Mutating a nanobody against an ANTAR domain-containing protein

The nanobody covers a mostly helical surface of an ANTAR domain-containing protein from Hyphomicrobiales, where nonpolar side chains lie among acidic and basic ones. All structures and binding effects here are computational predictions, with no experimental measurements behind them.

Target: MDYAHTDDGCFDDSALLVMGVAFDDACRSLRHLSRNYQTRELLALRIVGAAIRGERDPIRLCSQATSGLHVANGAELMSA

Starting nanobody: EVQLVESGGGLVQAGGSLRLSCVASGITLSFFSMAWYRQPPGNERDWVATISPRGPEYADSVKGRFTVSRDNAKNTLYLQMNSLEPEDTATYYCWDDFRLIWGQGTLVTVSS

In silico complex, binder last:
């Protein structure tokens, strides 16, 4: 699915809700890094991709969205 | 067609207030978060505020002065800006975290 044309009609309200919760959790776990809109774009694309594949657990959606980012973000205290 | 249109910018004296609006057309505001960013002259877009299902978050530089909110009946996101400072001068952009789209921006100029 093209991110420029993410069609919310492909997801029912319950899916959109859990995806939104997962996105918010992912942003909060990355703290300073999630202020960058490029980071937020990456998280959103990963969540949409996982949801297209059928994932509906907000914990697993969040984990998949932040995969690999926590390693780079281990010292989030001084993220520029 | 999906669009975000910002309005409410202008010239204001330091200490003043403005309320920015972001009207969404072609979409219903979702459960995903939406955000305000701003671009000072000659700089990159900086995060200002986000509103999510769990509530608002703010950049430290605007916390206590700015309030983000939304009105689902009007399909509109707001940014109330109080106690404005010259450093708040920027083009303000609305951003949708789900649809990954920007508005065209609205210019805020704060004079000293």
């Amino acid at each position: 699915m093209d991110y420029a044309h993410t069609d919310d009609g492909c997801f029912d309200d319950s899916a959109l809700l859990v995806m939104g919760v997962a996105f918010d959790d992912a942003c909060r776990s990355l703290r300073h890094l999630s202020r960058n809109y490029q980071t937020r774009e990456l998280l959103a694309l990963r969540i949409v991709g996982a949801a297209i594949r059928g994932e509906r657990d907000p914990i697993r959606l969040c984990s998949q969205a932040t995969s690999g980012l926590h390693v780079a973000n281990g010292a989030e205290l001084m993220s520029a | 067609e999906v669009q975000l249109v910002e309005s409410g910018g202008g010239l204001v004296q330091a200490g003043g207030s403005l309320r920015l609006s972001c009207v969404a057309s072609g979409i219903t505001l979702s459960f995903f978060s939406m955000a305000w960013y701003r671009q000072p002259p000659g700089n990159e877009r900086d995060w200002v505020a986000t509103i999510s299902p769990r509530g608002p978050e703010y950049a430290d530089s605007v916390k206590g002065r700015f309030t983000v909110s939304r009105d689902n009946a009007k399909n509109t996101l707001y940014l109330q800006m109080n106690s404005l400072e010259p450093e708040d001068t920027a083009t303000y952009y609305c951003w949708d975290d789900f649809r990954l789209i920007w508005g065209q921006g609205t210019l805020v100029t704060v004079s000293s």

Numbering runs sequentially along each chain, without an antibody scheme. Mutations are always in the nanobody, and each mutant is built on and compared with the best design so far, initially the starting sequence.

The first mutant is Arg54→Tyr + Phe98→Leu. In CDR2, Arg54 forms salt bridges with target Asp24 and Asp25, while in CDR3, Phe98 rests against target Thr6, Asp8, Leu16 and Val48. Computed binding goes down sharply. No reliable pose emerges, so the cause is uncertain, though losing charge pairs and nonpolar bulk together may be too costly.

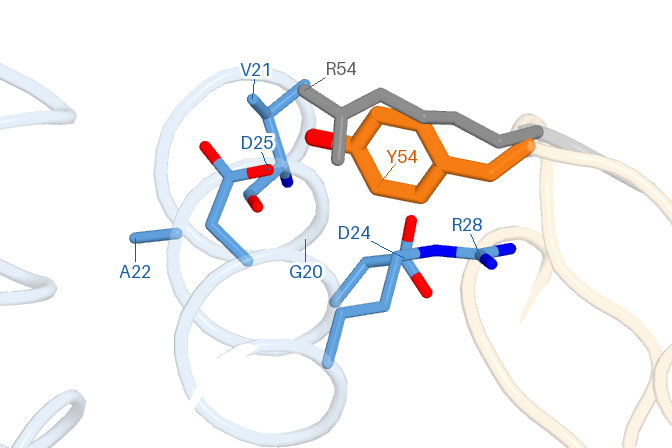
Arg54→Tyr overlaid on the earlier pose near target Asp24 and Asp25, with the old side chain gray, the new one orange and target residues blue. Throughout, dashed lines are the polar contacts of just the one model drawn; some don't hold up in repeat predictions, and the text doesn't count them.

Arg54→Tyr + Asp97→Leu also replaces an aspartate that touches target Phe23 and pairs with target Arg40. This mutant is expected to be a weaker binder. In a shifted pose, Tyr54 contacts target Val21 and Asp24 and hydrogen-bonds to Asp25, and Leu97 still meets Phe23. These neutral contacts apparently cannot replace the salt bridges.

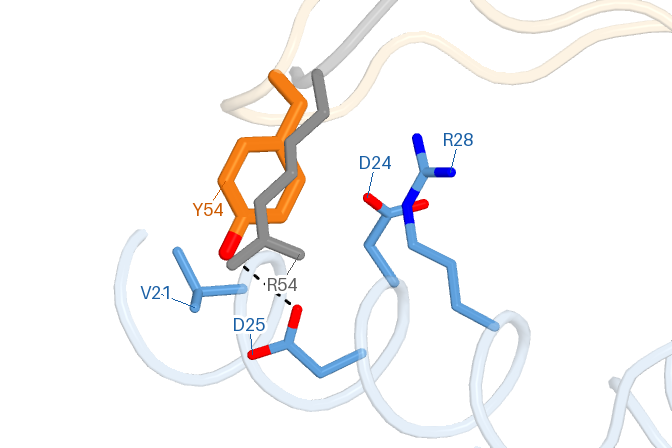
Arg54→Tyr beside target Val21, Asp24, Asp25 and Arg28.

Next is Glu57→Trp + Trp95→Met. Glu57 pairs with target Arg28, and Trp95 grazes target Tyr37. The combination is predicted to be neutral and is not kept. The pose shifts, Met95 makes no lasting contact, and Trp57 lies against Arg28, where an aromatic ring may compensate for the lost charge pair.

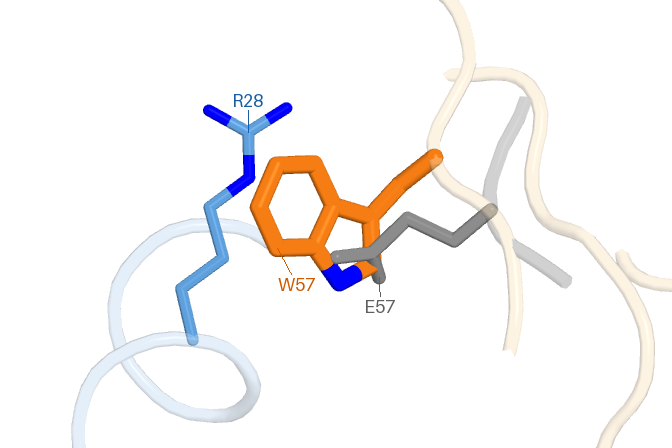
Glu57→Trp beside target Arg28.

In Phe32→Tyr + Thr50→Tyr + Arg54→Gln, Phe32 of CDR1 starts against target Met19, Gly20 and Phe23, Thr50 brushes target Arg40, and Arg54 holds the two aspartates. The predicted effect is strongly deleterious. The complex cannot be modelled with confidence, but a hydroxyl on a nonpolar patch, crowding at position 50 and lost charge could each contribute.

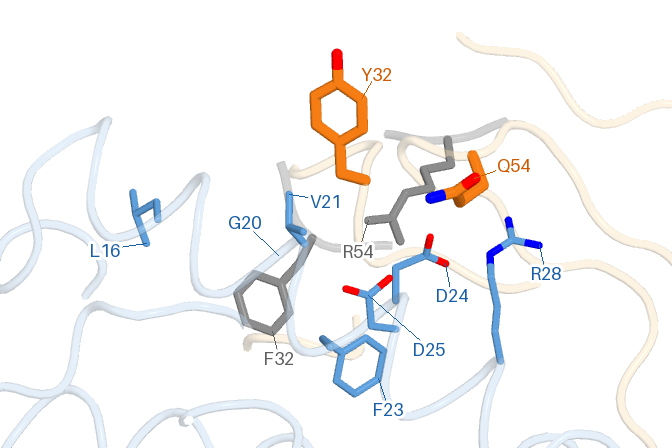
Arg54→Gln and Phe32→Tyr overlaid on the earlier pose near target Gly20, Phe23, Asp24 and Asp25.

Phe31→Tyr + Phe98→Arg alters one ring lying on target Leu16 and Leu17 and another lying on target Thr6, Asp8, Leu16 and Val48. Computed binding goes up, making this the best design so far. Tyr31 keeps both leucine contacts, and Arg98 joins its neighbour Arg99 in pairing with target Asp8. The added salt bridge is a plausible cause, although neither mutation is tested alone.

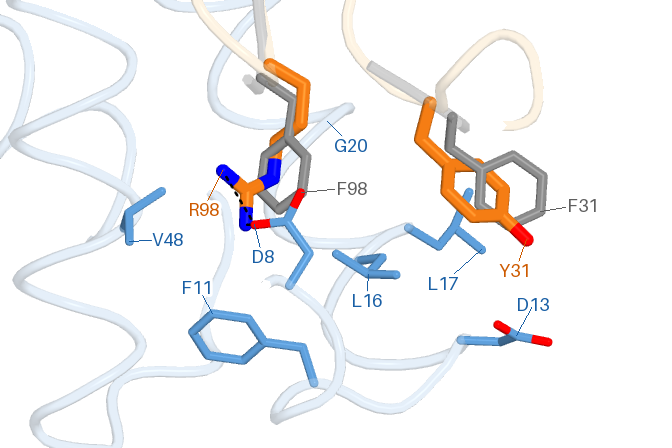
Phe98→Arg and Phe31→Tyr near target Asp8, Leu16, Leu17 and Val48.

Tyr31→Phe + Phe32→Arg changes adjacent rings, the first on target Leu16 and Leu17, the second on target Met19, Gly20 and Phe23. A much weaker binder is expected, and no dependable pose is found. Since Phe31 works in the starting model, suspicion falls on the charge introduced at the nonpolar patch.

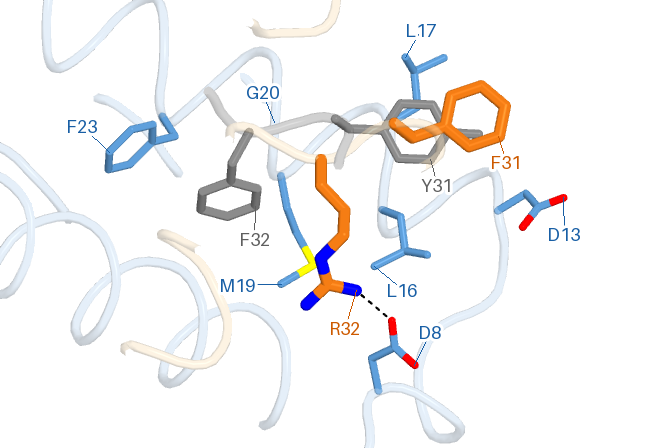
Tyr31→Phe and Phe32→Arg near target Leu16, Leu17, Met19, Gly20 and Phe23.

With Ser52→Gly + Pro56→Thr, the serine now only skims target Asp24 and the proline has no regular partner. Computed binding stays about level, and the pair is set aside. Gly52 still skims Asp24 and Thr56 just reaches target Arg28, so little changes at the interface.

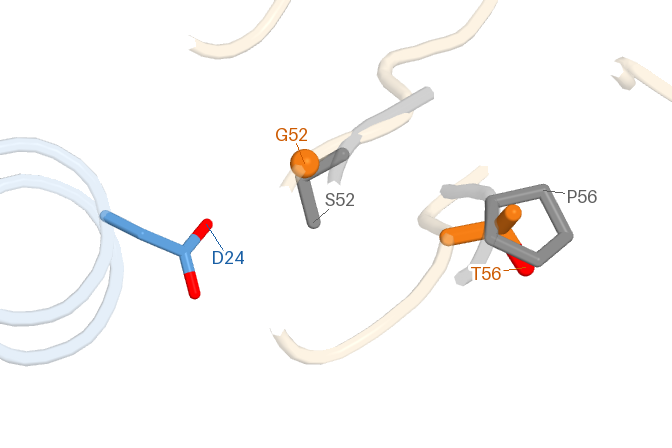
Ser52→Gly and Pro56→Thr, shown with target Asp24.

Tyr31→Phe + Pro53→Ser + Arg98→Phe restores two starting residues and replaces a proline that lightly touches target Asp24. Beforehand, Tyr31 sits on the target leucines and Arg98 pairs with Asp8. The set is predicted to be deleterious. Phe31 keeps the leucines, Ser53 has no stable contact, and Phe98 returns to target Thr6, Leu16 and Val48. This again suggests that the salt bridge outweighs the ring's packing.

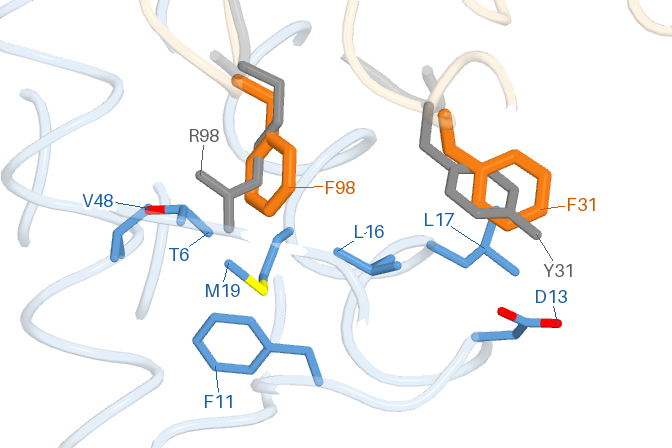
Arg98→Phe and Tyr31→Phe near target Thr6, Leu16, Leu17 and Val48.

Phe32→Asn + Asp97→Trp replaces two residues touching target Phe23, the aspartate also pairing with target Arg40. Computed binding falls steeply. Asn32 loses its contacts, while Trp97 spreads across target Met19, Gly20, Phe23, Ala44 and Ile47. The pose shifts, breaking hydrogen bonds from nanobody Ser33 to Arg40 and from nanobody Tyr37 to the target Arg35 backbone. Covering the patch from elsewhere seems not to offset these losses.

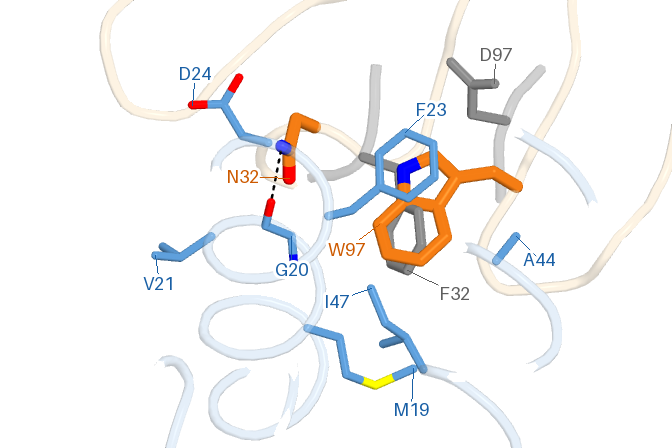
Asp97→Trp and Phe32→Asn near target Met19, Gly20, Phe23, Ala44 and Ile47.

In Ser30→Gly + Ser52→Gly + Pro53→Ala, Ser30 has no lasting partner and the other two lie at the edge of target Asp24. This is expected to be a stronger binder, and all three mutations carry forward. The glycines add no contacts, but Ala53 meets target Val21. The backbones of Ala53 and Arg54 now hydrogen-bond to Asp24, although Arg54 loses its salt bridge there. Proline lacks a backbone NH, but Ser53 had one and made no such bond, so flexibility from Gly52 may also matter.

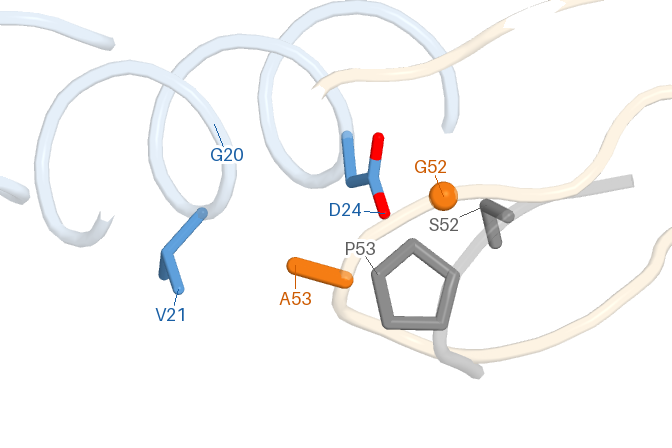
Pro53→Ala and Ser52→Gly beside target Gly20, Val21 and Asp24.

Tyr31→Asn + Phe32→Leu removes the rings covering target Leu17 and target Met19, Gly20 and Phe23. The prediction is strongly deleterious, with no trustworthy pose. Smaller side chains probably leave this nonpolar surface poorly covered.

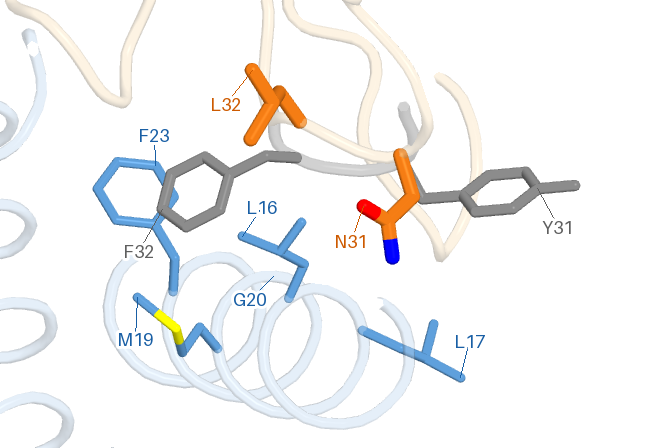
Phe32→Leu and Tyr31→Asn overlaid on the earlier pose near target Leu17, Met19, Gly20 and Phe23.

Gly52→Arg + Arg98→Gln changes a glycine near target Asp24 and an arginine paired with target Asp8. Computed binding drops a long way. The nanobody docks differently, with Gln98 on target Phe23 and Arg52 hardly touching Asp24. The arginine apparently gains no useful charge pair to replace the one removed.

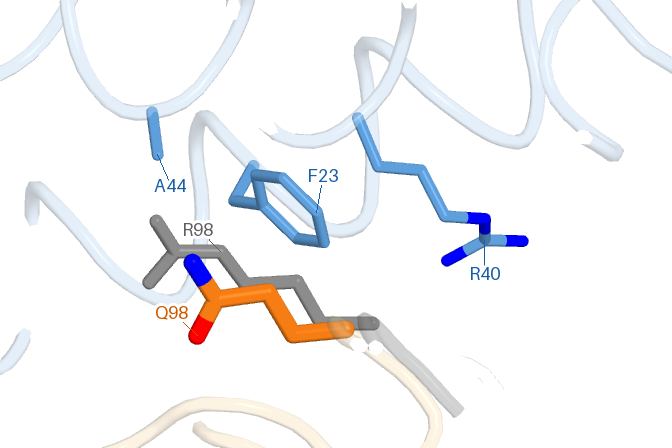
Arg98→Gln, with the earlier nanobody overlaid on the mutant's pose, near target Phe23, Arg40 and Ala44.

For Ser33→Gln + Trp95→Asp, the serine touches target Phe23 and hydrogen-bonds to Arg40, while the tryptophan brushes target Tyr37 and Arg40. The mutant is expected to be a far weaker binder. Gln33 keeps Phe23 but bonds to target Asp24 instead, Asp95 finds no partner, and nanobody Tyr37 loses its hydrogen bonds to the target backbone. A longer side chain at 33 or a new charge at 95 could explain the shifted pose.

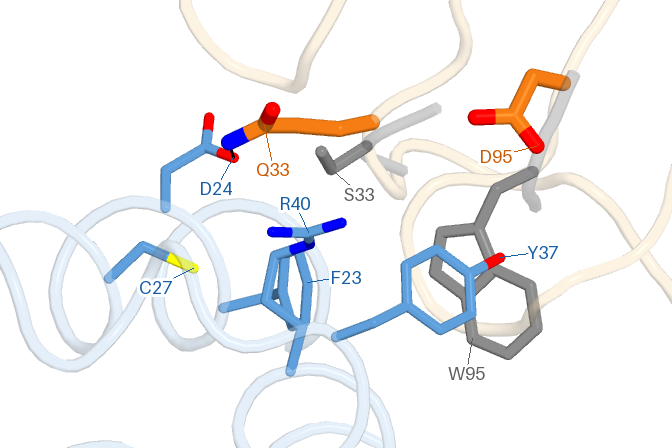
Ser33→Gln and Trp95→Asp near target Phe23, Asp24, Tyr37 and Arg40.

Arg98→Gly + Leu100→Asp replaces a partner of target Asp8 and a leucine resting on target Glu41 and Leu45. Computed binding goes down greatly, and the pose becomes uncertain. Making CDR3 more negative near two target acids is a likely cause.

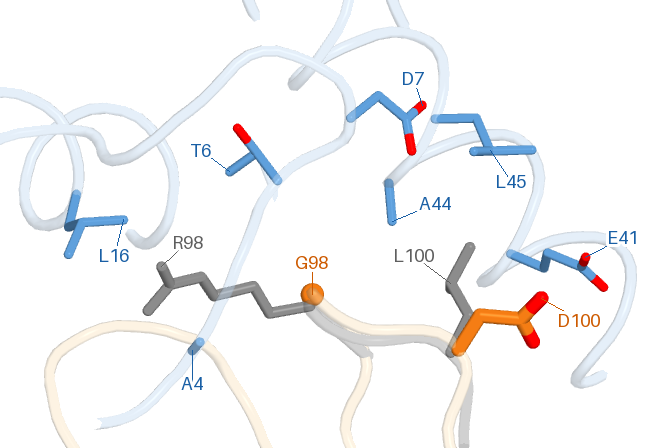
Leu100→Asp and Arg98→Gly near target Asp7, Glu41, Ala44 and Leu45.

Thr50→Gln + Leu100→Val alters the threonine just reaching target Arg40 and the leucine on target Glu41 and Leu45. The pair is predicted to be beneficial and becomes the best design so far. Gln50 hydrogen-bonds to Arg40, and Val100 retains only Glu41. Nanobody Phe32, Ala53 and Trp95 gain contacts with target Ala44, Gly20 and Tyr37, respectively. Glutamine's longer reach may help, as may closer seating allowed by valine.

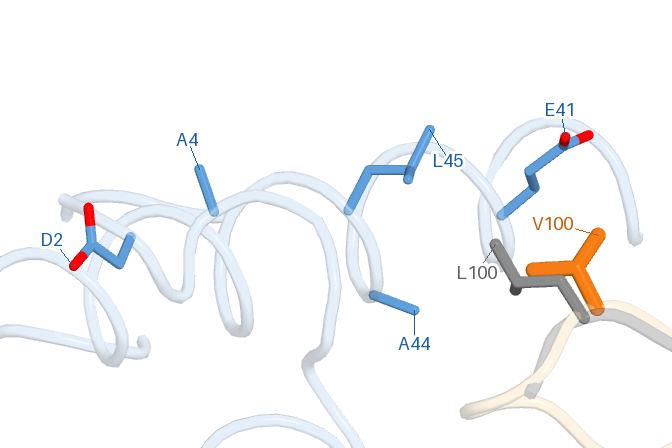
Leu100→Val near target Glu41, Ala44 and Leu45.

Gln50→Lys + Asp97→Leu + Val100→Asp replaces two polar partners of target Arg40 and the valine on target Glu41. A much weaker binder is expected. The pose shifts: Lys50 loses contact, Leu97 offers Arg40 only a backbone hydrogen bond, Asp100 lies against target Tyr37, and Ser33 releases Arg40. Like charges near both Arg40 and Glu41 probably compound the lost salt bridge.

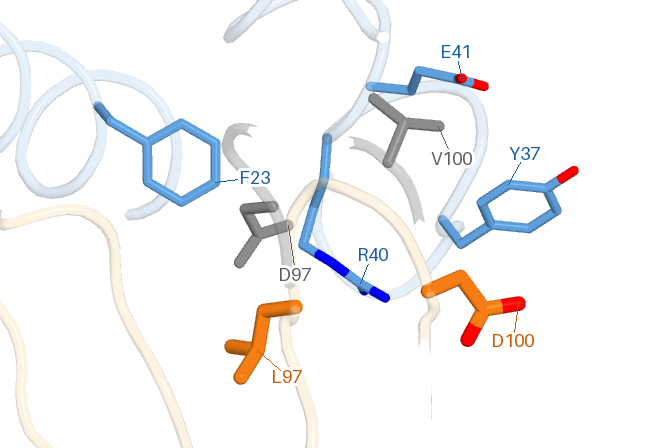
Asp97→Leu and Val100→Asp near target Phe23, Tyr37, Arg40 and Glu41.

The best design overall carries Ser30→Gly + Phe31→Tyr + Thr50→Gln + Ser52→Gly + Pro53→Ala + Phe98→Arg + Leu100→Val. It is predicted to bind far more strongly than the start, with a confidently modelled interface.

Final nanobody: EVQLVESGGGLVQAGGSLRLSCVASGITLGYFSMAWYRQPPGNERDWVAQIGARGPEYADSVKGRFTVSRDNAKNTLYLQMNSLEPEDTATYYCWDDRRVIWGQGTLVTVSS

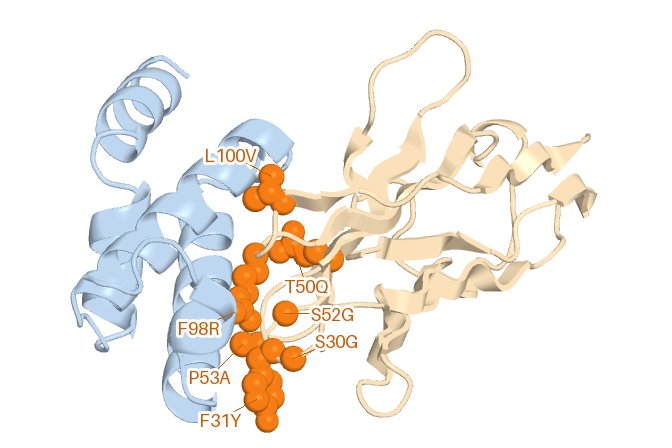
The final complex, with the target pale blue, the nanobody pale orange and the side chains that differ from the start as orange spheres.

Although mutations are only ever tested in combination, the predictions favor a consistent pattern. Aromatic rings at nanobody positions 31 and 32 cover target Leu17, Met19, Gly20 and Phe23, and every mutant replacing Phe32 is predicted to bind much more weakly. Ser33, Gln50 and Asp97 surround target Arg40 with hydrogen bonds and a negative charge. Arginines at 98 and 99 pair with target Asp8, and Arg54 with Asp25, while small residues at 52 and 53 appear to let the backbone reach Asp24. Position 100 suits a nonpolar side chain, and framework Tyr37, Trp47 and Trp102 hold target Arg35 and Tyr37. The predictions argue against polar replacements for Phe32, nonpolar replacements for Asp97, removing the arginines, and placing lysine at 50 or aspartate at 100 beside target residues of the same charge.